Engineer: The target is a BON domain-containing protein from Kocuria, possibly just one domain of it, and the binder is a nanobody.

Target sequence: MTVITRTARPTATPVRDDVLRSLSARGIAVSSADVLSEGREWSVVVSGRPAALTETEVRIAVWNTVLNHTAVHGLPEPVDGVRIRLDG

Starting nanobody: QVQLQESGGGLVQAGGSLRLSCAASGRTSSRYDMGWFRKAPGKEREFVAAISWSGDDKYYADSVKGRFAFSRDNAKNTVYLQMNSLKPEDTAVYYCVAIRVTPLERNDLKFIWYWGQGTQVTVSS

Folding the sequences together gives this model.
């Protein structure tokens, strides 16, 4: 049994789709969002953003989206964190 | 790692005010964005407010904008959430979160985060 014991929840596709949808609603283009290491790490690549959003705003949007997504779906949080590339 | 302890919760009448504090101890020399989330019974945890590690940038959920003010005191490794004009809908356990931001190669960043234990806020009608 992995540290993540939810057999019905821990797939990359629903997490990726929710992260993409949430960030897209804020005008943040994401070229990839992946769940790695059996859920221990997530990876997000930002490929574009509205000119009005700063790097700080994008950074906060990403971690906020991840934290909200795990709460909504009852998923374990990625213990090794999230890697993000902000400049696409 | 960093440990977070919230304080300042309690019972207050609608229209009243409270100030929440979140004190950090342990590894406090890193860059941390800070956030407040809240969890009410029967509802999912929701975002309340965020502040950047510099303190220059602050963000609020629409439901609290104009009523809540987030600030940080780096000398004390403490952040504050001033909550004014409280409503019964603000009743929840409030959690502080610290998001460590670590630069990696090639303009990558890594986020790891740490939750506090929570403090109860109850707003009576």
């Amino acid at each position: 049994m992995t540290v993540i014991t939810r057999t019905a929840r821990p797939t990359a596709t629903p997490v990726r789709d929710d992260v993409l949808r949430s960030l897209s609603a804020r005008g943040i283009a994401v070229s990839s969002a992946d769940v790695l290491s059996e859920g221990r790490e997530w990876s997000v690549v930002v490929s574009g953003r509205p000119a009005a959003l700063t790097e700080t705003e994008v950074r906060i949007a990403v971690w906020n989206t991840v934290l909200n997504h795990t709460a909504v779906h009852g998923l374990p949080e990625p213990v090794d964190g999230v890697r993000i590339r902000l400049d696409g | 790692q960093v440990q977070l302890q919230e304080s300042g919760g309690g019972l207050v009448q609608a229209g009243g005010s409270l100030r929440l504090s979140c004190a950090a101890s342990g590894r406090t020399s890193s860059r941390y964005d800070m956030g407040w989330f809240r969890k009410a019974p029967g509802k999912e945890r929701e975002f309340v407010a965020a502040i950047s590690w510099s303190g220059d940038d602050k963000y609020y959920a629409d439901s609290v904008k104009g009523r809540f003010a987030f600030s940080r005191d780096n000398a004390k490794n403490t952040v504050y959430l001033q909550m004014n004009s409280l409503k019964p809908e603000d009743t929840a356990v409030y959690y502080c979160v610290a998001i460590r931001v670590t630069p990696l190669e090639r303009n990558d960043l890594k986020f790891i985060w740490y939750w506090g234990q929570g403090t109860q806020v109850t707003v009576s009608s």

Where is the site?

Analyst: It spans a target helix bearing Arg59, Ile60, Trp63 and Leu67, and a strand running from Val82 to Leu86. Numbering is sequential along each chain, not antibody-style. All structures and binding outcomes here are computational estimates, not measurements.

Engineer: Take the nanobody mutant S52E/L109E. Ser52 in CDR2 grazes the target helix, while Leu109 in CDR3 rests on target Ile84 and Leu86.

Analyst: The pair is predicted to be beneficial and becomes the current lead. Glu52 hydrogen-bonds to target Thr56. Glu109 keeps a backbone bond to target Ile84 and forms a salt bridge with Arg59, which binder Asp33 releases. Either mutation could be responsible.

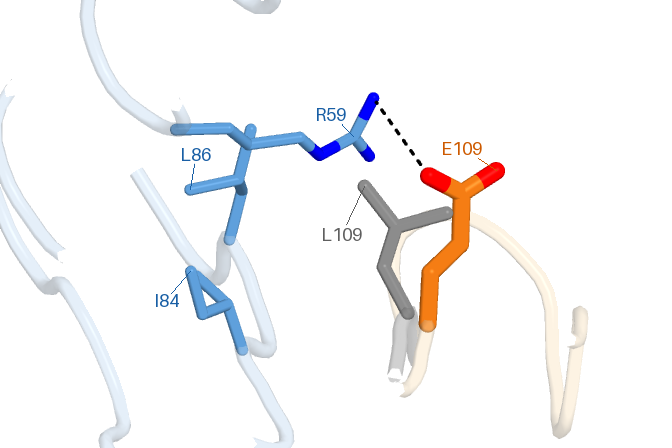
L109E beside target Arg59, Ile84 and Leu86, with the old side chain gray, the new orange and the target blue. Dashes in these pictures mark polar contacts in a single prediction; the text goes by what most predictions agree on, which may be fewer bonds.

Engineer: What about E52D/D108S? Glu52 has that Thr56 bond, and CDR3's Asp108 pairs with target Arg83.

Analyst: This mutant is expected to be a weaker binder. The shorter Asp52 has no steady contact, and Ser108 lies against target Arg85 without a salt bridge. Both losses may matter.

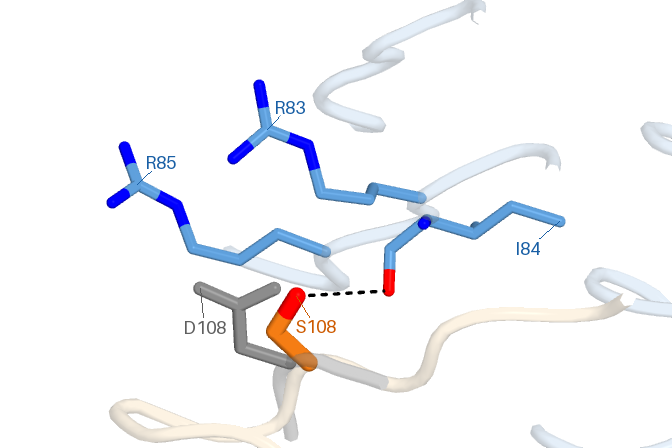
D108S with target Arg83, Ile84 and Arg85.

Engineer: And K110D? This CDR3 lysine bridges to target Glu41 and hydrogen-bonds to the Asp80 backbone.

Analyst: It is predicted to be highly damaging, with no reliable placement of the nanobody. A negative charge near those acidic residues probably turns attraction into repulsion.

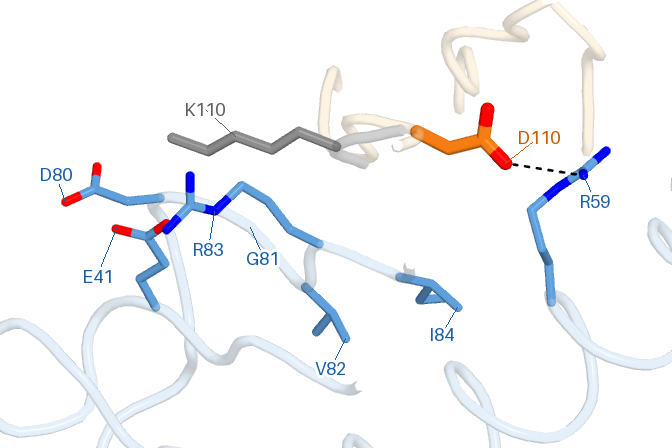
K110D with target Glu41, Asp80 and Arg83.

Engineer: Consider E109P/W113Q. Glu109 holds target Arg59 and Ile84, and CDR3's Trp113 covers target Trp63, Leu67, Gly81 and Val82.

Analyst: Together they are computed to be very unfavorable, and no trustworthy complex emerges. Proline cannot donate a backbone hydrogen bond, and glutamine lacks the broad ring, so either could be the cause.

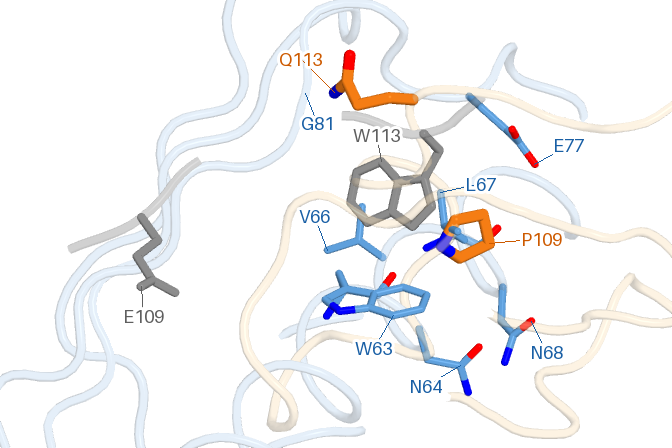
E109P/W113Q laid onto the earlier design's pose, near target Trp63, Leu67 and Glu77.

Engineer: How does I112K fare? Ile112 in CDR3 leans on target Asp80.

Analyst: It is predicted to improve binding and joins the current lead. Lys112 still touches Asp80. No salt bridge appears, but a positive charge plausibly suits that acidic loop.

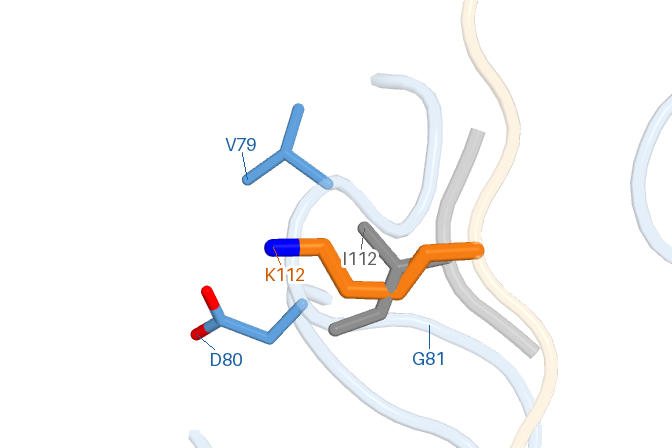
I112K with target Val79, Asp80 and Gly81.

Engineer: What does W113H do where Trp113 spans target Trp63, Leu67, Gly81 and Val82?

Analyst: The prediction is deleterious. His113 keeps Trp63 and Leu67 but trades Gly81 and Val82 for target Glu77 and Pro78. Its smaller, more polar ring probably fills this hollow less well.

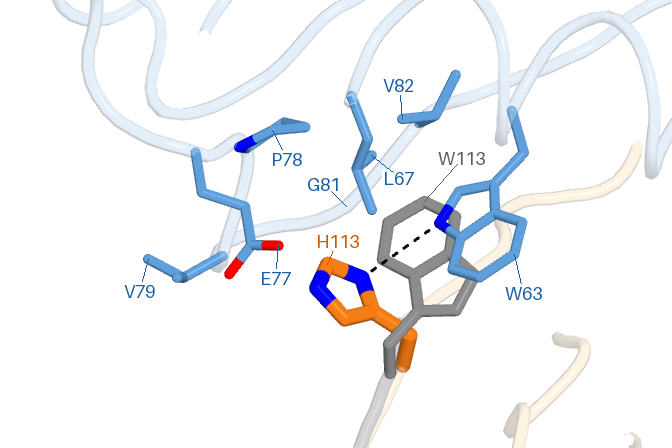
W113H with target Trp63, Leu67, Glu77, Pro78 and Val82.

Engineer: Take Y59S/W113R. CDR2's Tyr59 lies over target Thr54, Thr56 and Glu57, and Trp113 occupies that same hollow.

Analyst: A far weaker binder is expected, with no dependable docking arrangement. Removing both aromatic rings likely costs much packing, though their shares cannot be separated here.

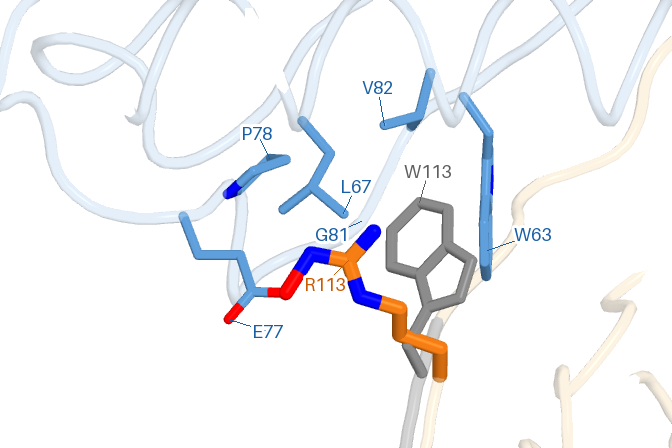
W113R with target Trp63, Leu67, Glu77 and Val82.

Engineer: And D108R? Asp108 sits against target Arg83 and Arg85, salt-bridging to the former.

Analyst: It is predicted to impair binding severely. Arg108 brings its positive charge close to Arg83, presumably causing repulsion, and binder Asn107 loses its backbone bond to target Leu86.

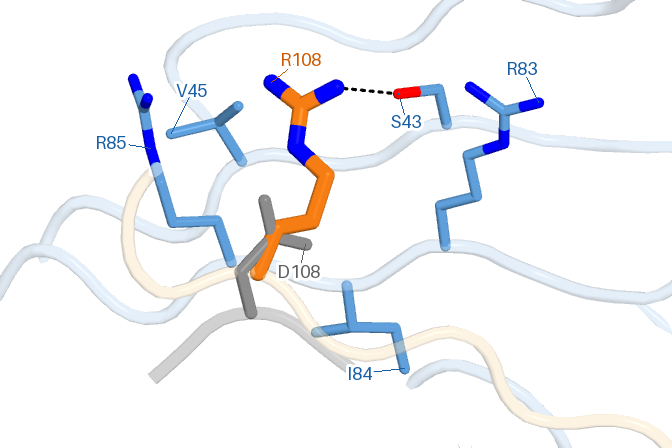
D108R with target Arg83, Ile84 and Arg85.

Engineer: What about N107R, at the CDR3 asparagine that touches target Leu86 and bonds to its backbone?

Analyst: This is computed to be strongly unfavorable. Arg107 gains a salt bridge to target Glu55, but approaches the like-charged Arg59 and leaves Leu86. Those costs seem to outweigh the new pairing.

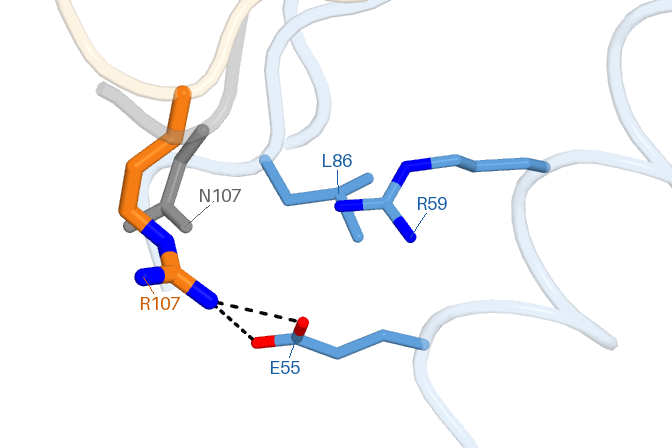
N107R with target Glu55, Arg59 and Leu86.

Engineer: Consider F111W. Phe111 in CDR3 nestles against target Arg59 and Ile84, with a backbone bond to Val82.

Analyst: The mutation is predicted to be advantageous and is carried into the current lead. Trp111 keeps those contacts and adds target Ile60 and Trp63. The larger ring probably fills the space between helix and strand more completely.

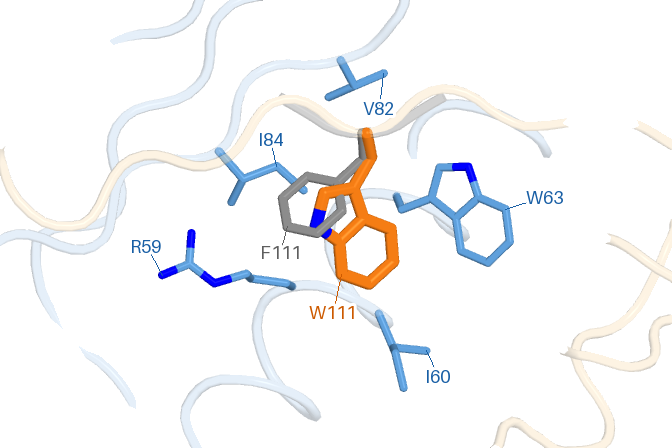
F111W with target Arg59, Ile60, Trp63, Val82 and Ile84.

Engineer: And P103I? Pro103 in CDR3 makes no lasting contact with the target.

Analyst: It is predicted to be neutral, so the current lead stands. Ile103 also stays clear of the target. Binder Asn107 swaps hydrogen bonds to target Glu55 and Arg59 for one to Asp87, at no apparent net cost.

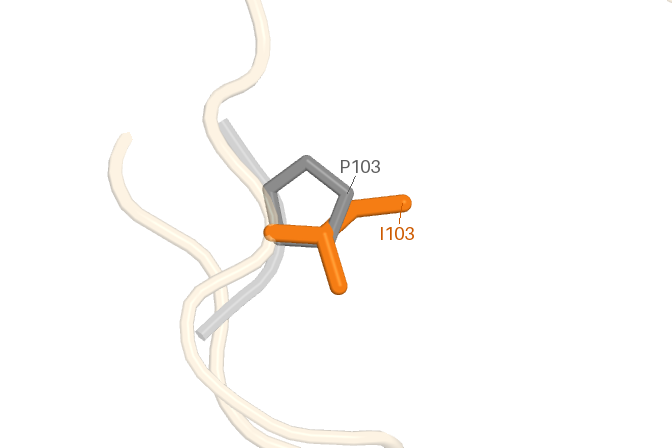
P103I, with no target residue close enough to draw.

Engineer: How about E109Q? Glu109 salt-bridges to target Arg59 and bonds through its backbone to Ile84.

Analyst: The change is predicted to be tolerated, with no gain, so glutamate stays. Gln109 hydrogen-bonds to Arg59 and retains the backbone link, suggesting that a polar partner suffices without the charge.

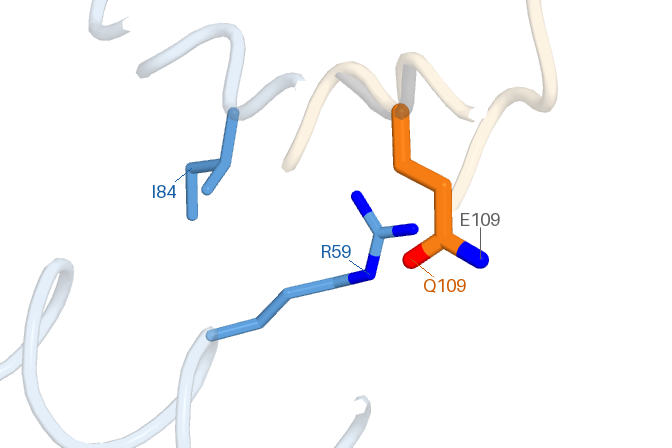
E109Q with target Arg59 and Ile84.

Engineer: Take W113I. In the current lead, Trp113 touches target Trp63, Leu67, Pro78, Gly81 and Val82, and hydrogen-bonds to Glu77.

Analyst: It is predicted to be severely deleterious. Ile113 reaches only Trp63, which binder Val97 and Ile99 stop touching. Hydrophobicity alone seems insufficient without tryptophan's breadth and hydrogen-bond donor.

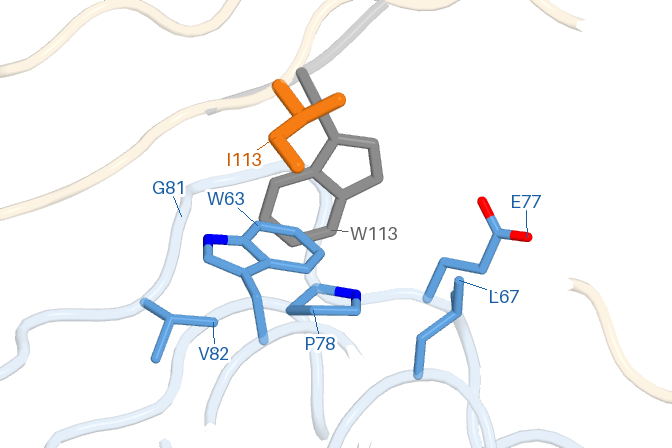
W113I with target Trp63, Leu67, Glu77, Pro78 and Val82.

Engineer: What does Y59Q do? Tyr59 now rests on target Thr56, Glu57 and Ile60.

Analyst: That mutant is expected to be a much weaker binder. Gln59 only brushes the start of the helix, and some CDR3 contacts disappear too. A flexible amide probably cannot replace the flat ring.

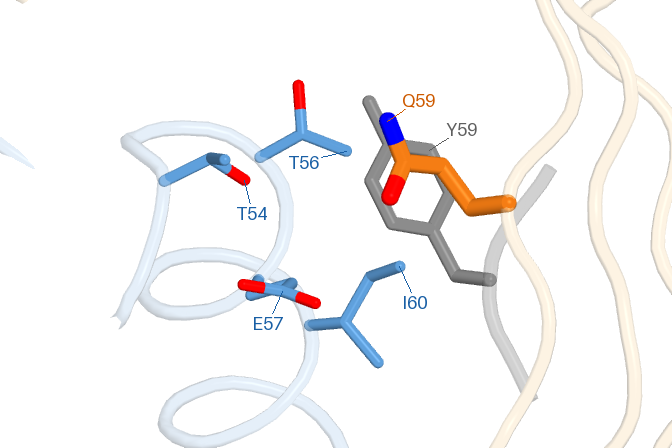
Y59Q with target Thr54, Thr56, Glu57 and Ile60.

Engineer: And Y59S alone, replacing the same tyrosine over target Thr56, Glu57 and Ile60?

Analyst: It is computed to be unfavorable, though less so than glutamine. Ser59 scarcely reaches Ile60, again pointing to lost ring packing. Why the smaller residue costs less is unclear.

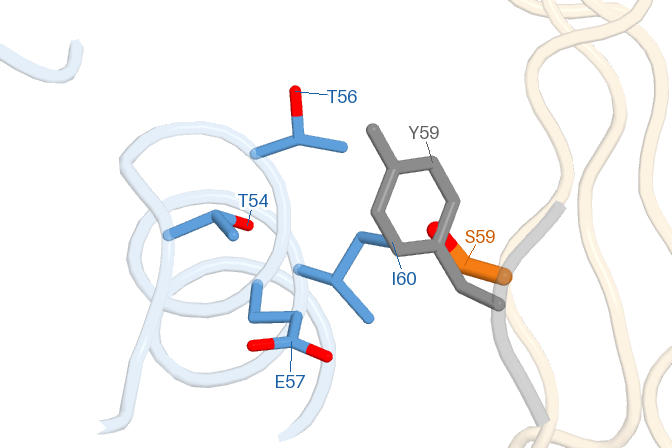
Y59S with target Thr54, Thr56, Glu57 and Ile60.

Engineer: Consider R106L. Arg106 in CDR3 lies against target Arg85, positive charge near positive charge.

Analyst: The prediction is very damaging, despite removing that apparent repulsion. Leu106 makes no stable contact, and binder Asn107 loses hydrogen bonds to target Glu55, Arg59 and Leu86. Arginine may help hold the loop's shape.

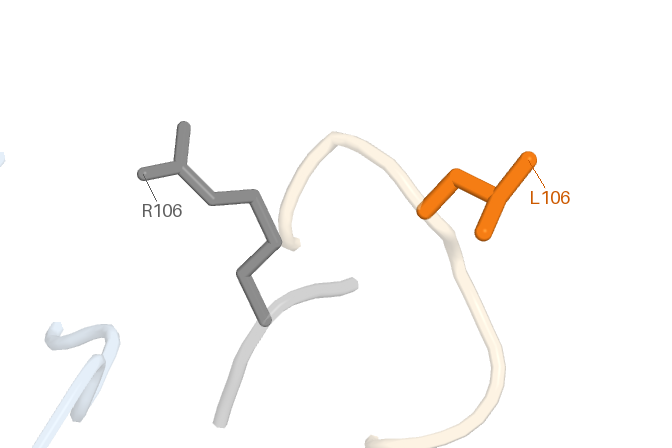
R106L with the old binder laid onto the new pose and no target residue close enough to draw.

Engineer: And D108M? Asp108 pairs with target Arg83, touches Arg85 and hydrogen-bonds to the Ile84 backbone.

Analyst: It is predicted to impair binding. Met108 lies along all three but makes neither polar bond, and binder Lys110 now sits near the like-charged Arg83. As with serine and arginine, the missing negative charge probably matters.

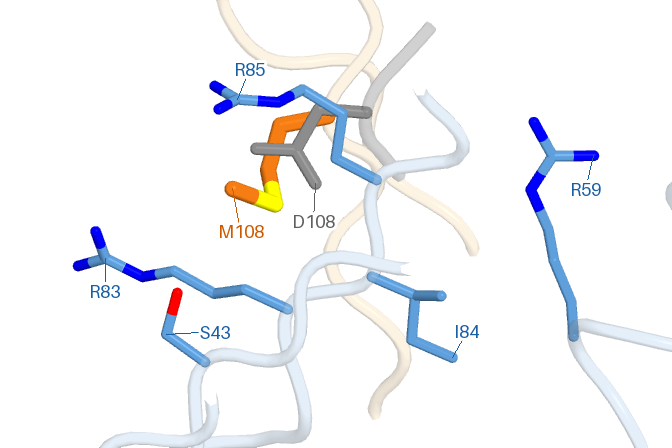
D108M with target Arg83, Ile84 and Arg85.

Engineer: Which design is best overall?

Analyst: S52E/L109E/F111W/I112K, expected to be a far stronger binder than the start, with a confidently modelled interface.

Final sequence: QVQLQESGGGLVQAGGSLRLSCAASGRTSSRYDMGWFRKAPGKEREFVAAIEWSGDDKYYADSVKGRFAFSRDNAKNTVYLQMNSLKPEDTAVYYCVAIRVTPLERNDEKWKWYWGQGTQVTVSS

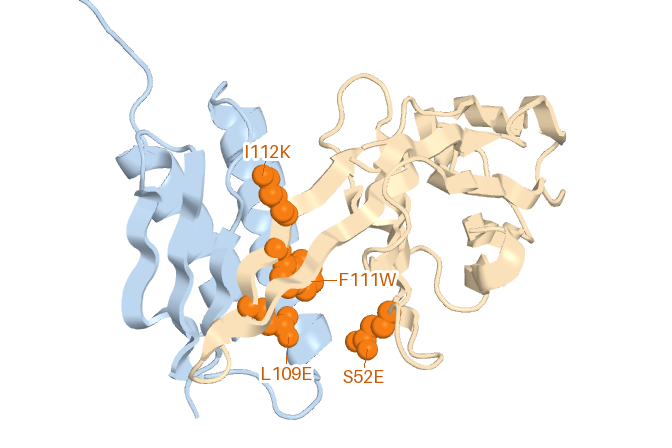
The final complex, with the target pale blue, the binder pale orange and side chains differing from the start as orange spheres.

Engineer: So what does this target want from a binder?

Analyst: The predictions favor large aromatics against its helix: binder Trp111 by target Ile60 and Trp63, Trp113 by Trp63 and Leu67, and Tyr59 over Thr56 and Ile60. They also favor CDR3 pairing backbone to backbone with the target strand through binder positions 107, 109 and 111.

Around that core they favor matched polar partners: binder Asp108 for target Arg83, Lys110 for Glu41, Lys112 near Asp80, and glutamate or glutamine at 109 for Arg59. Binder Glu52 reaches target Thr56, though its own contribution is never isolated.

They disfavor shrinking the binder's rings at 59 or 113, reversing the charge at 108 or 110, putting arginine at 107, and replacing Arg106 with leucine, however awkward its charge looks.